# Fitting a minibinder to pyridoxamine 5'-phosphate oxidase

How do you cover an oily patch that has charges of both signs around it? Burying nonpolar side chains is favorable, but a charge stripped of water needs a partner. This site on bacterial pyridoxamine 5'-phosphate oxidase poses that problem to a 63-residue minibinder. All structures and binding outcomes here are computed rather than measured.

The target sequence: MNGAQRREFVRNHRTCVFGYGRKAHGPSMSCVYYVMDGDDILVSSMLGRAKPKAVKRDGRVSLCVLDEKWPPTYITVYGDAAVEKVGGDDLLIAICELMAEQPMPKEEREKLRKLAIKEQRCVIRIKPRSTFETPPRHVYNPNDVNNLSHSYGTTCDWNSD

The starting binder: GRPRATAEERQAHLEELREKGLTQFEIVKEIRKFARKHLYSPDDDQGEFQFLEMVRRVFRALR

The predicted pose of the binder on its target:
């Protein structure tokens, strides 16, 4: 995939494995939901939890965005993350509207906003720098079942074409 | 300490919520209450993903 195709792949997915640094161990990983804000990737969290603490300490993160369809495709996104103390309410509402595939009624949104504020919801904003992708290794050709494609991975800048 | 809710326990809670005729906010509130008690741990963030997945599943069941 070229850079534009990789950006489109990320925009068309909603979950990833979020990789972040730990103080005394190798990287930690967790599954997260995300939404796009232009080119930025937003993850909902709560202040005082592990991800915001780790991002404040070291904002260098990686995301594995994968498609479960065969053959499996995935992209590693390398980026710089920051914690935003405002907007966690808007982000939680946006996630819920995305899951419901419809807008929430205004009264319901305002109740959810109050809950989000009470539980100190924050935004982890990831600014992508680059991607790494290996094309699927198992390219099936029915006329040559012994010939597997061995593609090497490529890194490209997030804004490349 | 107290073990995180199993897939079976999460499913039982979703079934219970589907029967109550709750609004979208009420669904999030009830699952958030369940998550605080049975999913979240100070040691990891797996409970947050499970919370959001439960919300998604109930929202899809109501469509």
């Amino acid at each position: 995939m070229n850079g534009a195709q990789r950006r489109e792949f990320v925009r068309n997915h909603r979950t990833c494995v979020f990789g972040y640094g730990r103080k005394a161990h190798g990287p930690s990983m967790s599954c997260v939901y995300y939404v796009m804000d232009g080119d930025d990737i937003l993850v909902s969290s709560m202040l005082g939890r592990a991800k915001p603490k780790a991002v404040k300490r070291d904002g260098r993160v990686s995301l594995c965005v994968l498609d479960e369809k065969w053959p499996p495709t995935y992209i590693t996104v390398y980026g710089d993350a920051a914690v935003e103390k405002v907007g966690g309410d808007d982000l939680l509402i946006a996630i819920c509207e995305l899951m419901a595939e419809q807008p929430m009624p205004k009264e319901e949104r305002e109740k959810l906003r109050k809950l989000a504020i009470k539980e100190q919801r924050c935004v982890i904003r990831i600014k992508p720098r680059s991607t790494f992708e290996t094309p699927p290794r198992h390219v099936y050709n029915p006329n040559d079942v012994n010939n597997l494609s061995h593609s090497y991975g490529t890194t490209c800048d997030w804004n490349s074409d | 300490g107290r073990p995180r809710a199993t897939a079976e326990e999460r499913q039982a809670h979703l079934e219970e919520l589907r029967e109550k005729g709750l609004t979208q906010f009420e669904i999030v509130k009830e699952i958030r209450k369940f998550a605080r008690k049975h999913l979240y741990s100070p040691d990891d963030d797996q409970g947050e993903f499970q919370f959001l997945e439960m919300v998604r599943r109930v929202f899809r069941a109501l469509r």

The binder's second helix lies against the target helix carrying E108 and L112, while its third runs from target K51 past Y33 to M99. Each trial is compared with the reference, the best design so far. Mutations are always in the binder.

## The two contact helices

What does F25Y/R56Y do? The pair is predicted to bind more tightly and becomes the reference. Y25 keeps phenylalanine's contacts with target E108, K111, L112 and L115. Position 56 stays against target M99 but trades target Y33 for R14. Removing a positive charge near that arginine may help, though neither mutation is tested alone.

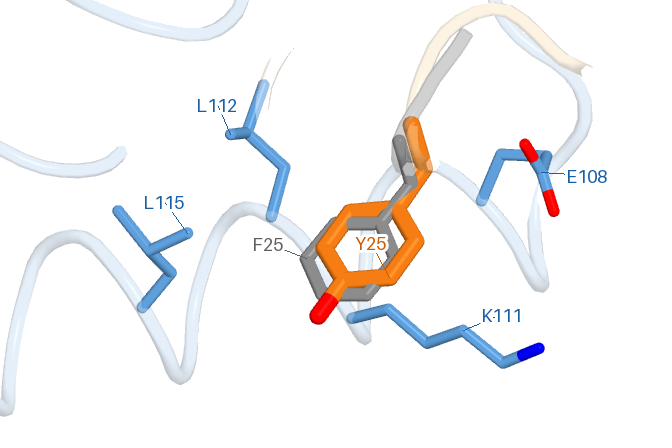
F25Y, old side chain gray and new orange, with target E108, K111, L112 and L115 in blue. Dashes in these pictures mark polar contacts in a single prediction; the text counts only contacts that most of the models share.

How does T23Q/Y25E/R32Y/L52T fare? It is predicted to bind far more weakly, with no reliable pose. Y25E puts an acid beside target E108 and two leucines, R32Y removes the charge paired with target E119, and L52T shrinks a contact with target Y33 and M99. Any could contribute.

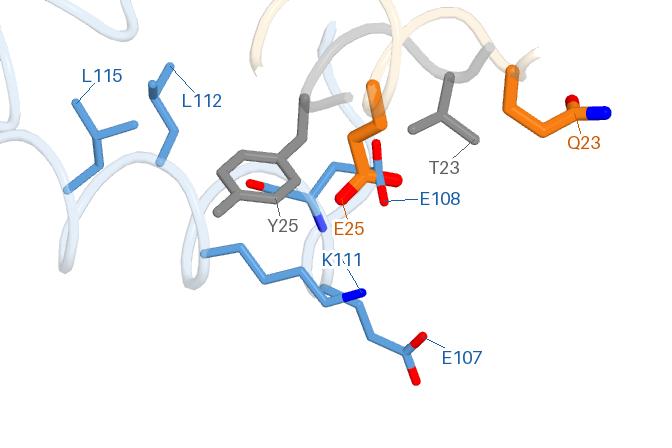
Y25E and T23Q overlaid on the earlier pose, near target E108, K111, L112 and L115.

What about S41Q/E48R/R60Y? Predicted binding is much weaker, and the binder's placement is uncertain. In the reference, S41 makes a backbone hydrogen bond to target R49, while E48 and R60 form salt bridges with target R121 and E101. Reversing the charge at 48 plausibly turns attraction into repulsion.

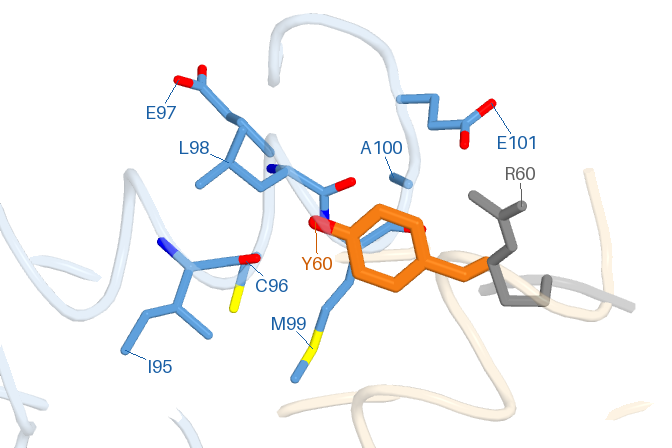
R60Y overlaid on the earlier pose, beside target M99, A100 and E101.

And Y25F/L52D/F59V/R60Y? This variant is expected to bind far more weakly and cannot be placed confidently. Aspartate brings charge to where L52 meets target Y33 and M99, and valine probably cannot span F59's patch of target C96, M99 and A100.

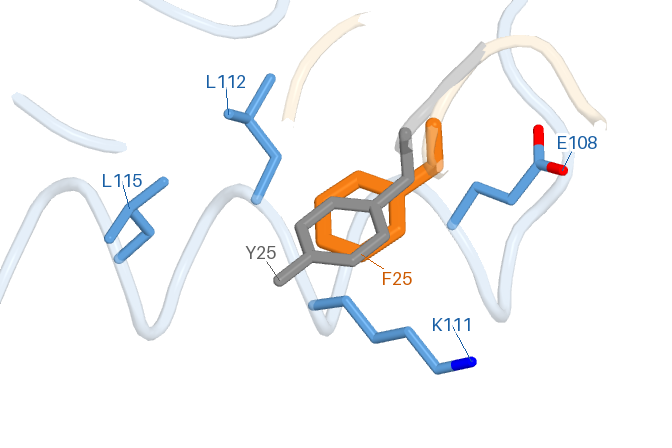
Y25F with target E108, K111, L112 and L115.

Where does Y25F/Y56M lead? To weaker predicted binding. F25 loses touch with target L115, and M56 keeps target M99 but gives up R14. D45 gains hydrogen bonds to the backbone of target A50 and K51, apparently too little to compensate.

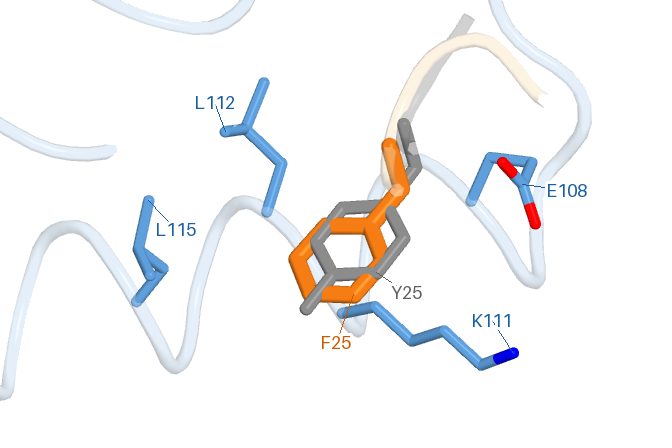
Y25F beside target E108, K111, L112 and L115.

What happens with T23F/E26F/E53I? The design is predicted to bind much more weakly, and no dependable pose emerges. Phenylalanine lacks the hydroxyl that T23 can offer target E108. E26 only grazes that residue, while E53 rests on target Y33. Swapping three polar groups for oily ones may suit these spots poorly.

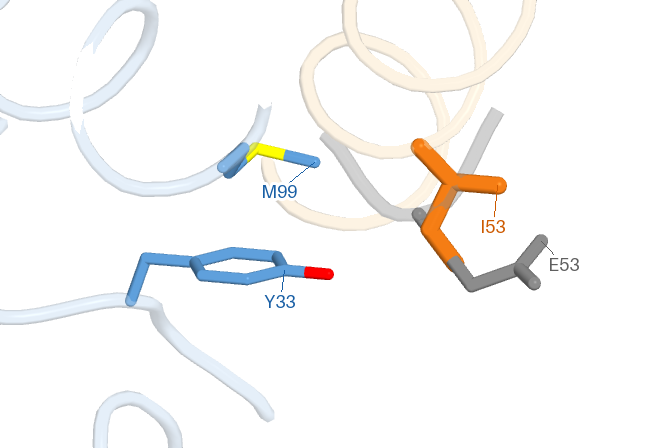
E53I with target Y33 and M99.

How does the interface respond to F51L/V55I/Y56F? Modelled binding is far weaker, and the binder shifts. Position 51 remains marginal, 55 moves from target M99 to L115, and F56 settles against target Y33, I95, C96 and M99. T23 and Y25 lose their hydrogen bonds to target E108, though Q24 gains one. Even conservative swaps can rearrange distant contacts.

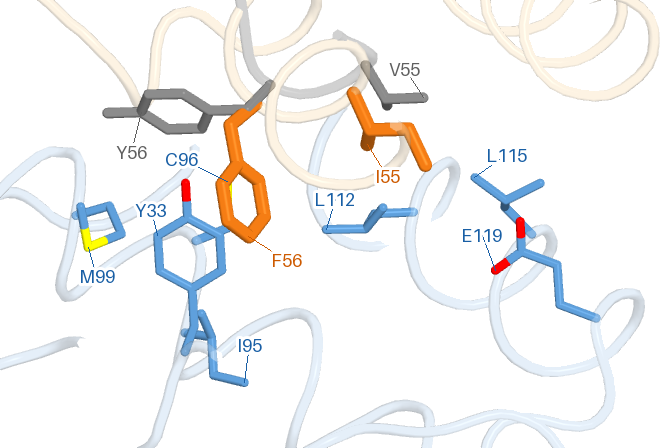
Y56F and V55I near target Y33, M99 and L115, with the old binder overlaid on the new pose.

## The loops and the acidic end of the third helix

What comes of Q24S/Y40M/Y56Q/R63D? It is predicted to bind far more weakly, without a trustworthy pose. Q24, Y40 and Y56 each lean on a target methionine (M104, M46 and M99), and their replacements may cover less. R63D also places an acid where arginine pairs with target E101.

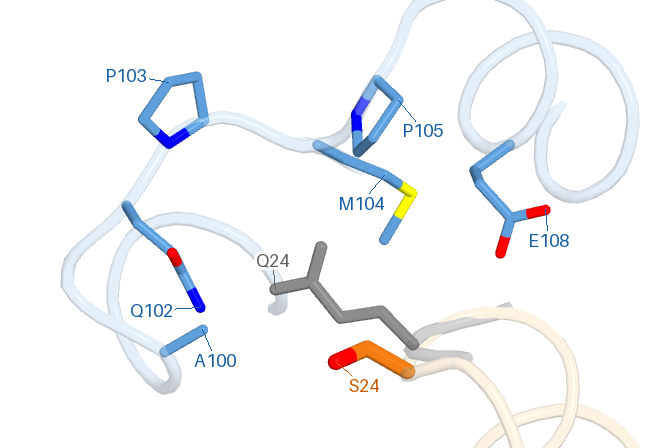
Q24S overlaid on the earlier pose, near target M104, P105 and E108.

Does E48D/Q50E change anything? Yes, it is predicted to bind more weakly. D48 preserves the salt bridge to target R121 and adds contact with target M46, while position 50 has no stable partner before or after. These contacts do not explain the decline.

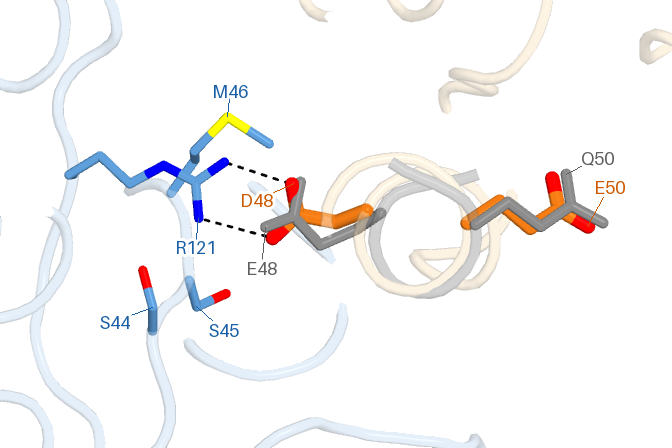
E48D and Q50E with target S44, M46 and R121.

What of H13F/R36E/Q46D/E48D? This set is predicted to bind more tightly and is carried forward. D48 again reaches target M46 and R121, D46 now brushes target S30, and positions 13 and 36 still lack steady contacts. D45 gains packing against target R49 and a hydrogen bond to the target K51 backbone, while L52 loses target M99.

Extra negative charge may suit this basic region, but the previous trial also adds an acid, so placement would have to matter. Since E48D appears in both, it cannot simply take the credit.

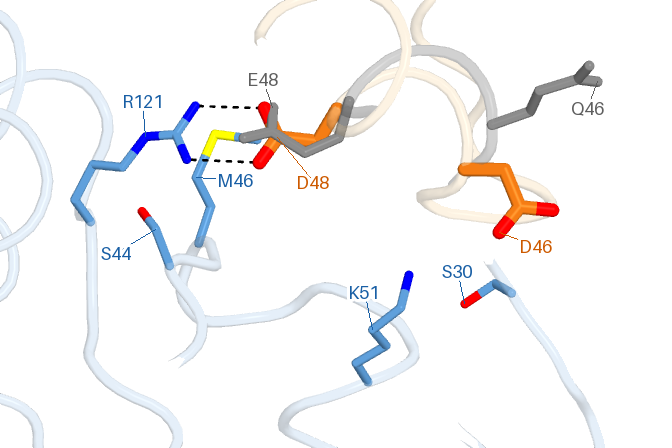
E48D and Q46D with target S30, M46, K51 and R121.

## The nonpolar patches and the helix behind them

How does F49M/L52I/Y56D/F59M turn out? Computed binding is much weaker, with the pose unresolved. Three rings disappear: F49 from target T15, C31, V32 and Y33, and both Y56 and F59 from around target M99. L52I also reshapes a contact with target Y33. Flexible methionines and a charged aspartate are probably poor substitutes for broad aromatic faces.

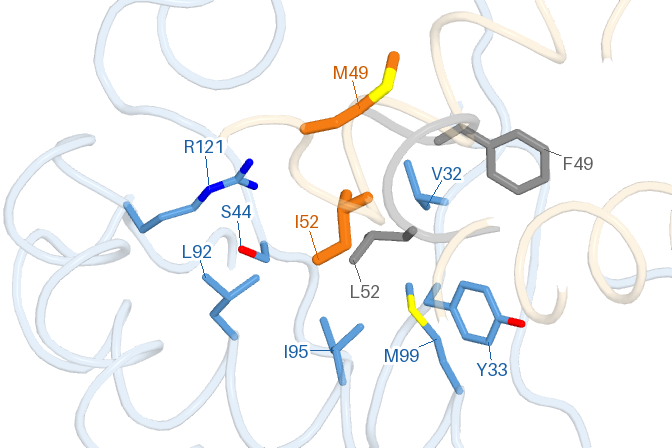
L52I and F49M with target V32, Y33, I95 and M99.

What does L14I/R18I/Y25F bring? The result is predicted to bind more tightly and takes over as the reference. Positions 14 and 18, in the first helix, have no lasting target contacts, and F25 touches the same residues as Y25. The isoleucines might influence the binder's own fold, but the contacts leave the gain unexplained.

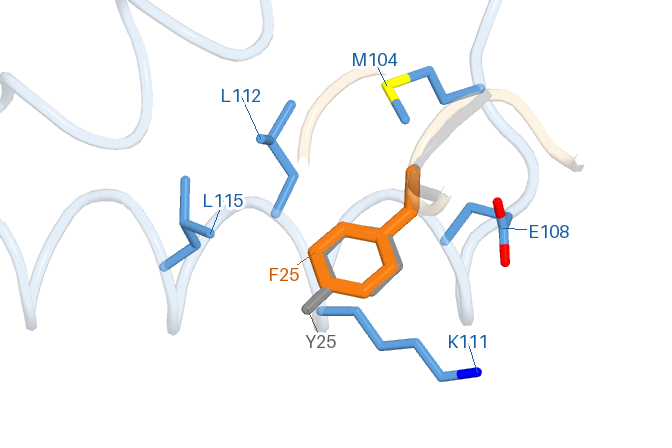
Y25F with target M104, E108, K111, L112 and L115.

## Around the edges of the site

What is the effect of T23H/Q24W? The binder is predicted to hold on more weakly. Tryptophan keeps glutamine's contacts with target M104 and E108 and spreads over target A100, Q102, P103 and P105. However, H23 loses threonine's hydrogen bond to target E108, and F59 leaves target M99. Those losses may outweigh the wider coverage.

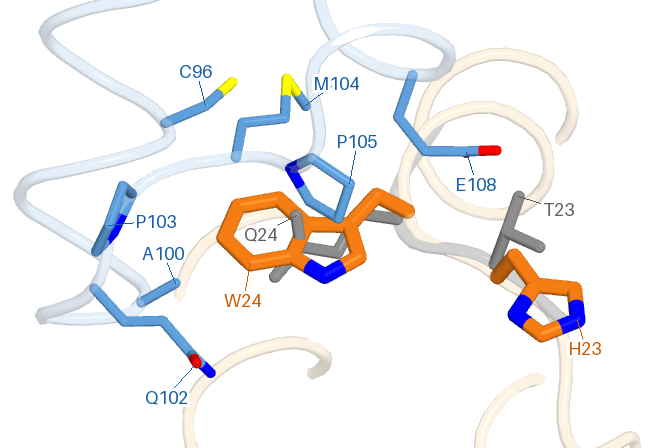
Q24W and T23H with target A100, P103, M104 and E108.

And D45Q/F59L/R63E? Predicted binding weakens. Position 45 exchanges its salt bridge and hydrogen bonds around target A50 and K51 for contacts with target M29 and S30. L59 retains only target A100, and E63 loses the bridge to target E101. D46 and R60 take up the pairings with target K51 and E101, seemingly without making up the difference.

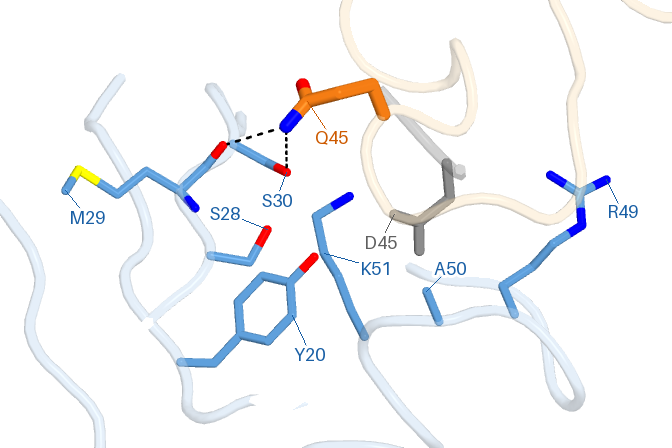
D45Q with target M29, S30, R49, A50 and K51.

How does F25N/Y56L compare? It is expected to bind far more weakly and finds no convincing pose. Small, polar asparagine is unlikely to replace a ring lying across target L112 and L115, and leucine may fit target M99 less well than Y56 does.

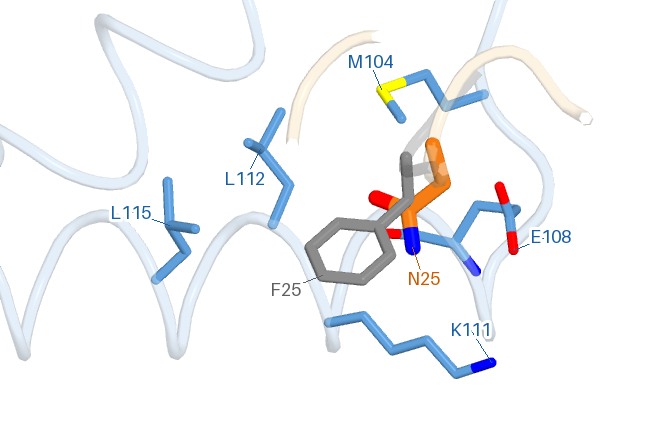
F25N overlaid on the earlier pose, beside target E108, K111, L112 and L115.

What follows from T23K/D48W/R63Y? Predicted affinity falls sharply, leaving the pose in doubt. The mutations replace a hydrogen-bond partner of target E108 and remove the charges paired with target R121 and E101. Tryptophan may also crowd the space beside target M46.

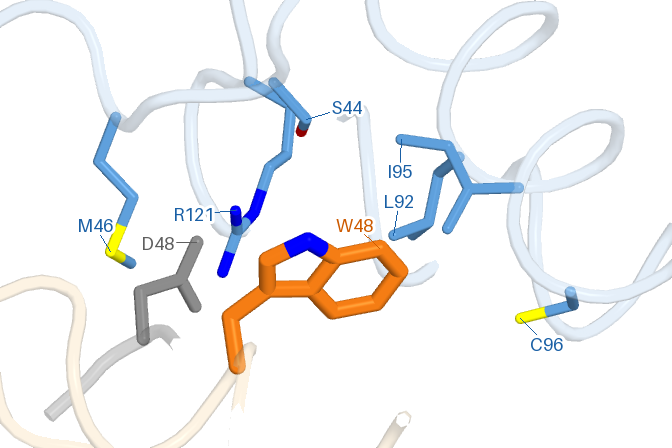
D48W with target S44, M46, I95 and R121.

What does Y40M/D45V do? The pair is predicted to bind much more weakly. Neither new side chain keeps a steady contact, so Y40's packing against target M46 and D45's network at target R49, A50 and K51 both vanish. Valine's side chain can neither accept hydrogen bonds nor pair with lysine. Q24, F49 and R63 shed contacts too.

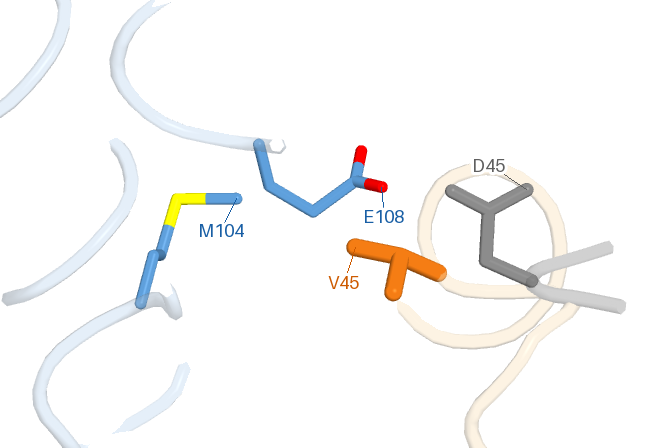
D45V with the old binder overlaid on the new pose, and target M104 and E108 drawn.

## The whole interface

The best design comes from the L14I/R18I/Y25F trial. It has a confidently modelled interface and is predicted to bind far more tightly than the start. Its net changes are H13F/L14I/R18I/R36E/Q46D/E48D/R56Y, with position 25 back at phenylalanine.

Its sequence: GRPRATAEERQAFIEELIEKGLTQFEIVKEIRKFAEKHLYSPDDDDGDFQFLEMVYRVFRALR

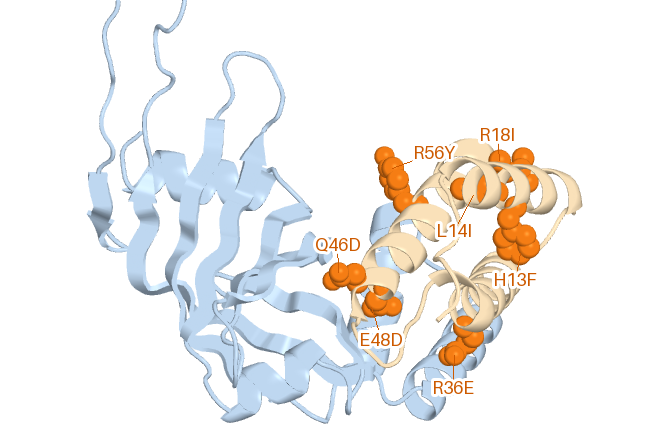
The final complex, target pale blue and binder pale orange, with side chains changed from the start as orange spheres.

The predictions favor an aromatic ring at binder position 25 against target L112 and L115, F49 and L52 on the target strand around V32 and Y33, and V55, Y56 and F59 around target M99. Y40 covers target M46.

Around that packing, they favor matched polar groups: T23 and the backbone at 24 and 25 for target E108, acids at 45 and 48 for target K51 and R121, and arginines at 32 and 63 for target E119 and E101.

Because every trial combines mutations, these individual roles remain inferences. Taken together, the predictions argue against putting charges on the nonpolar patches, shrinking the aromatic contacts, reversing paired charges, or giving up a hydrogen bond for more bulk.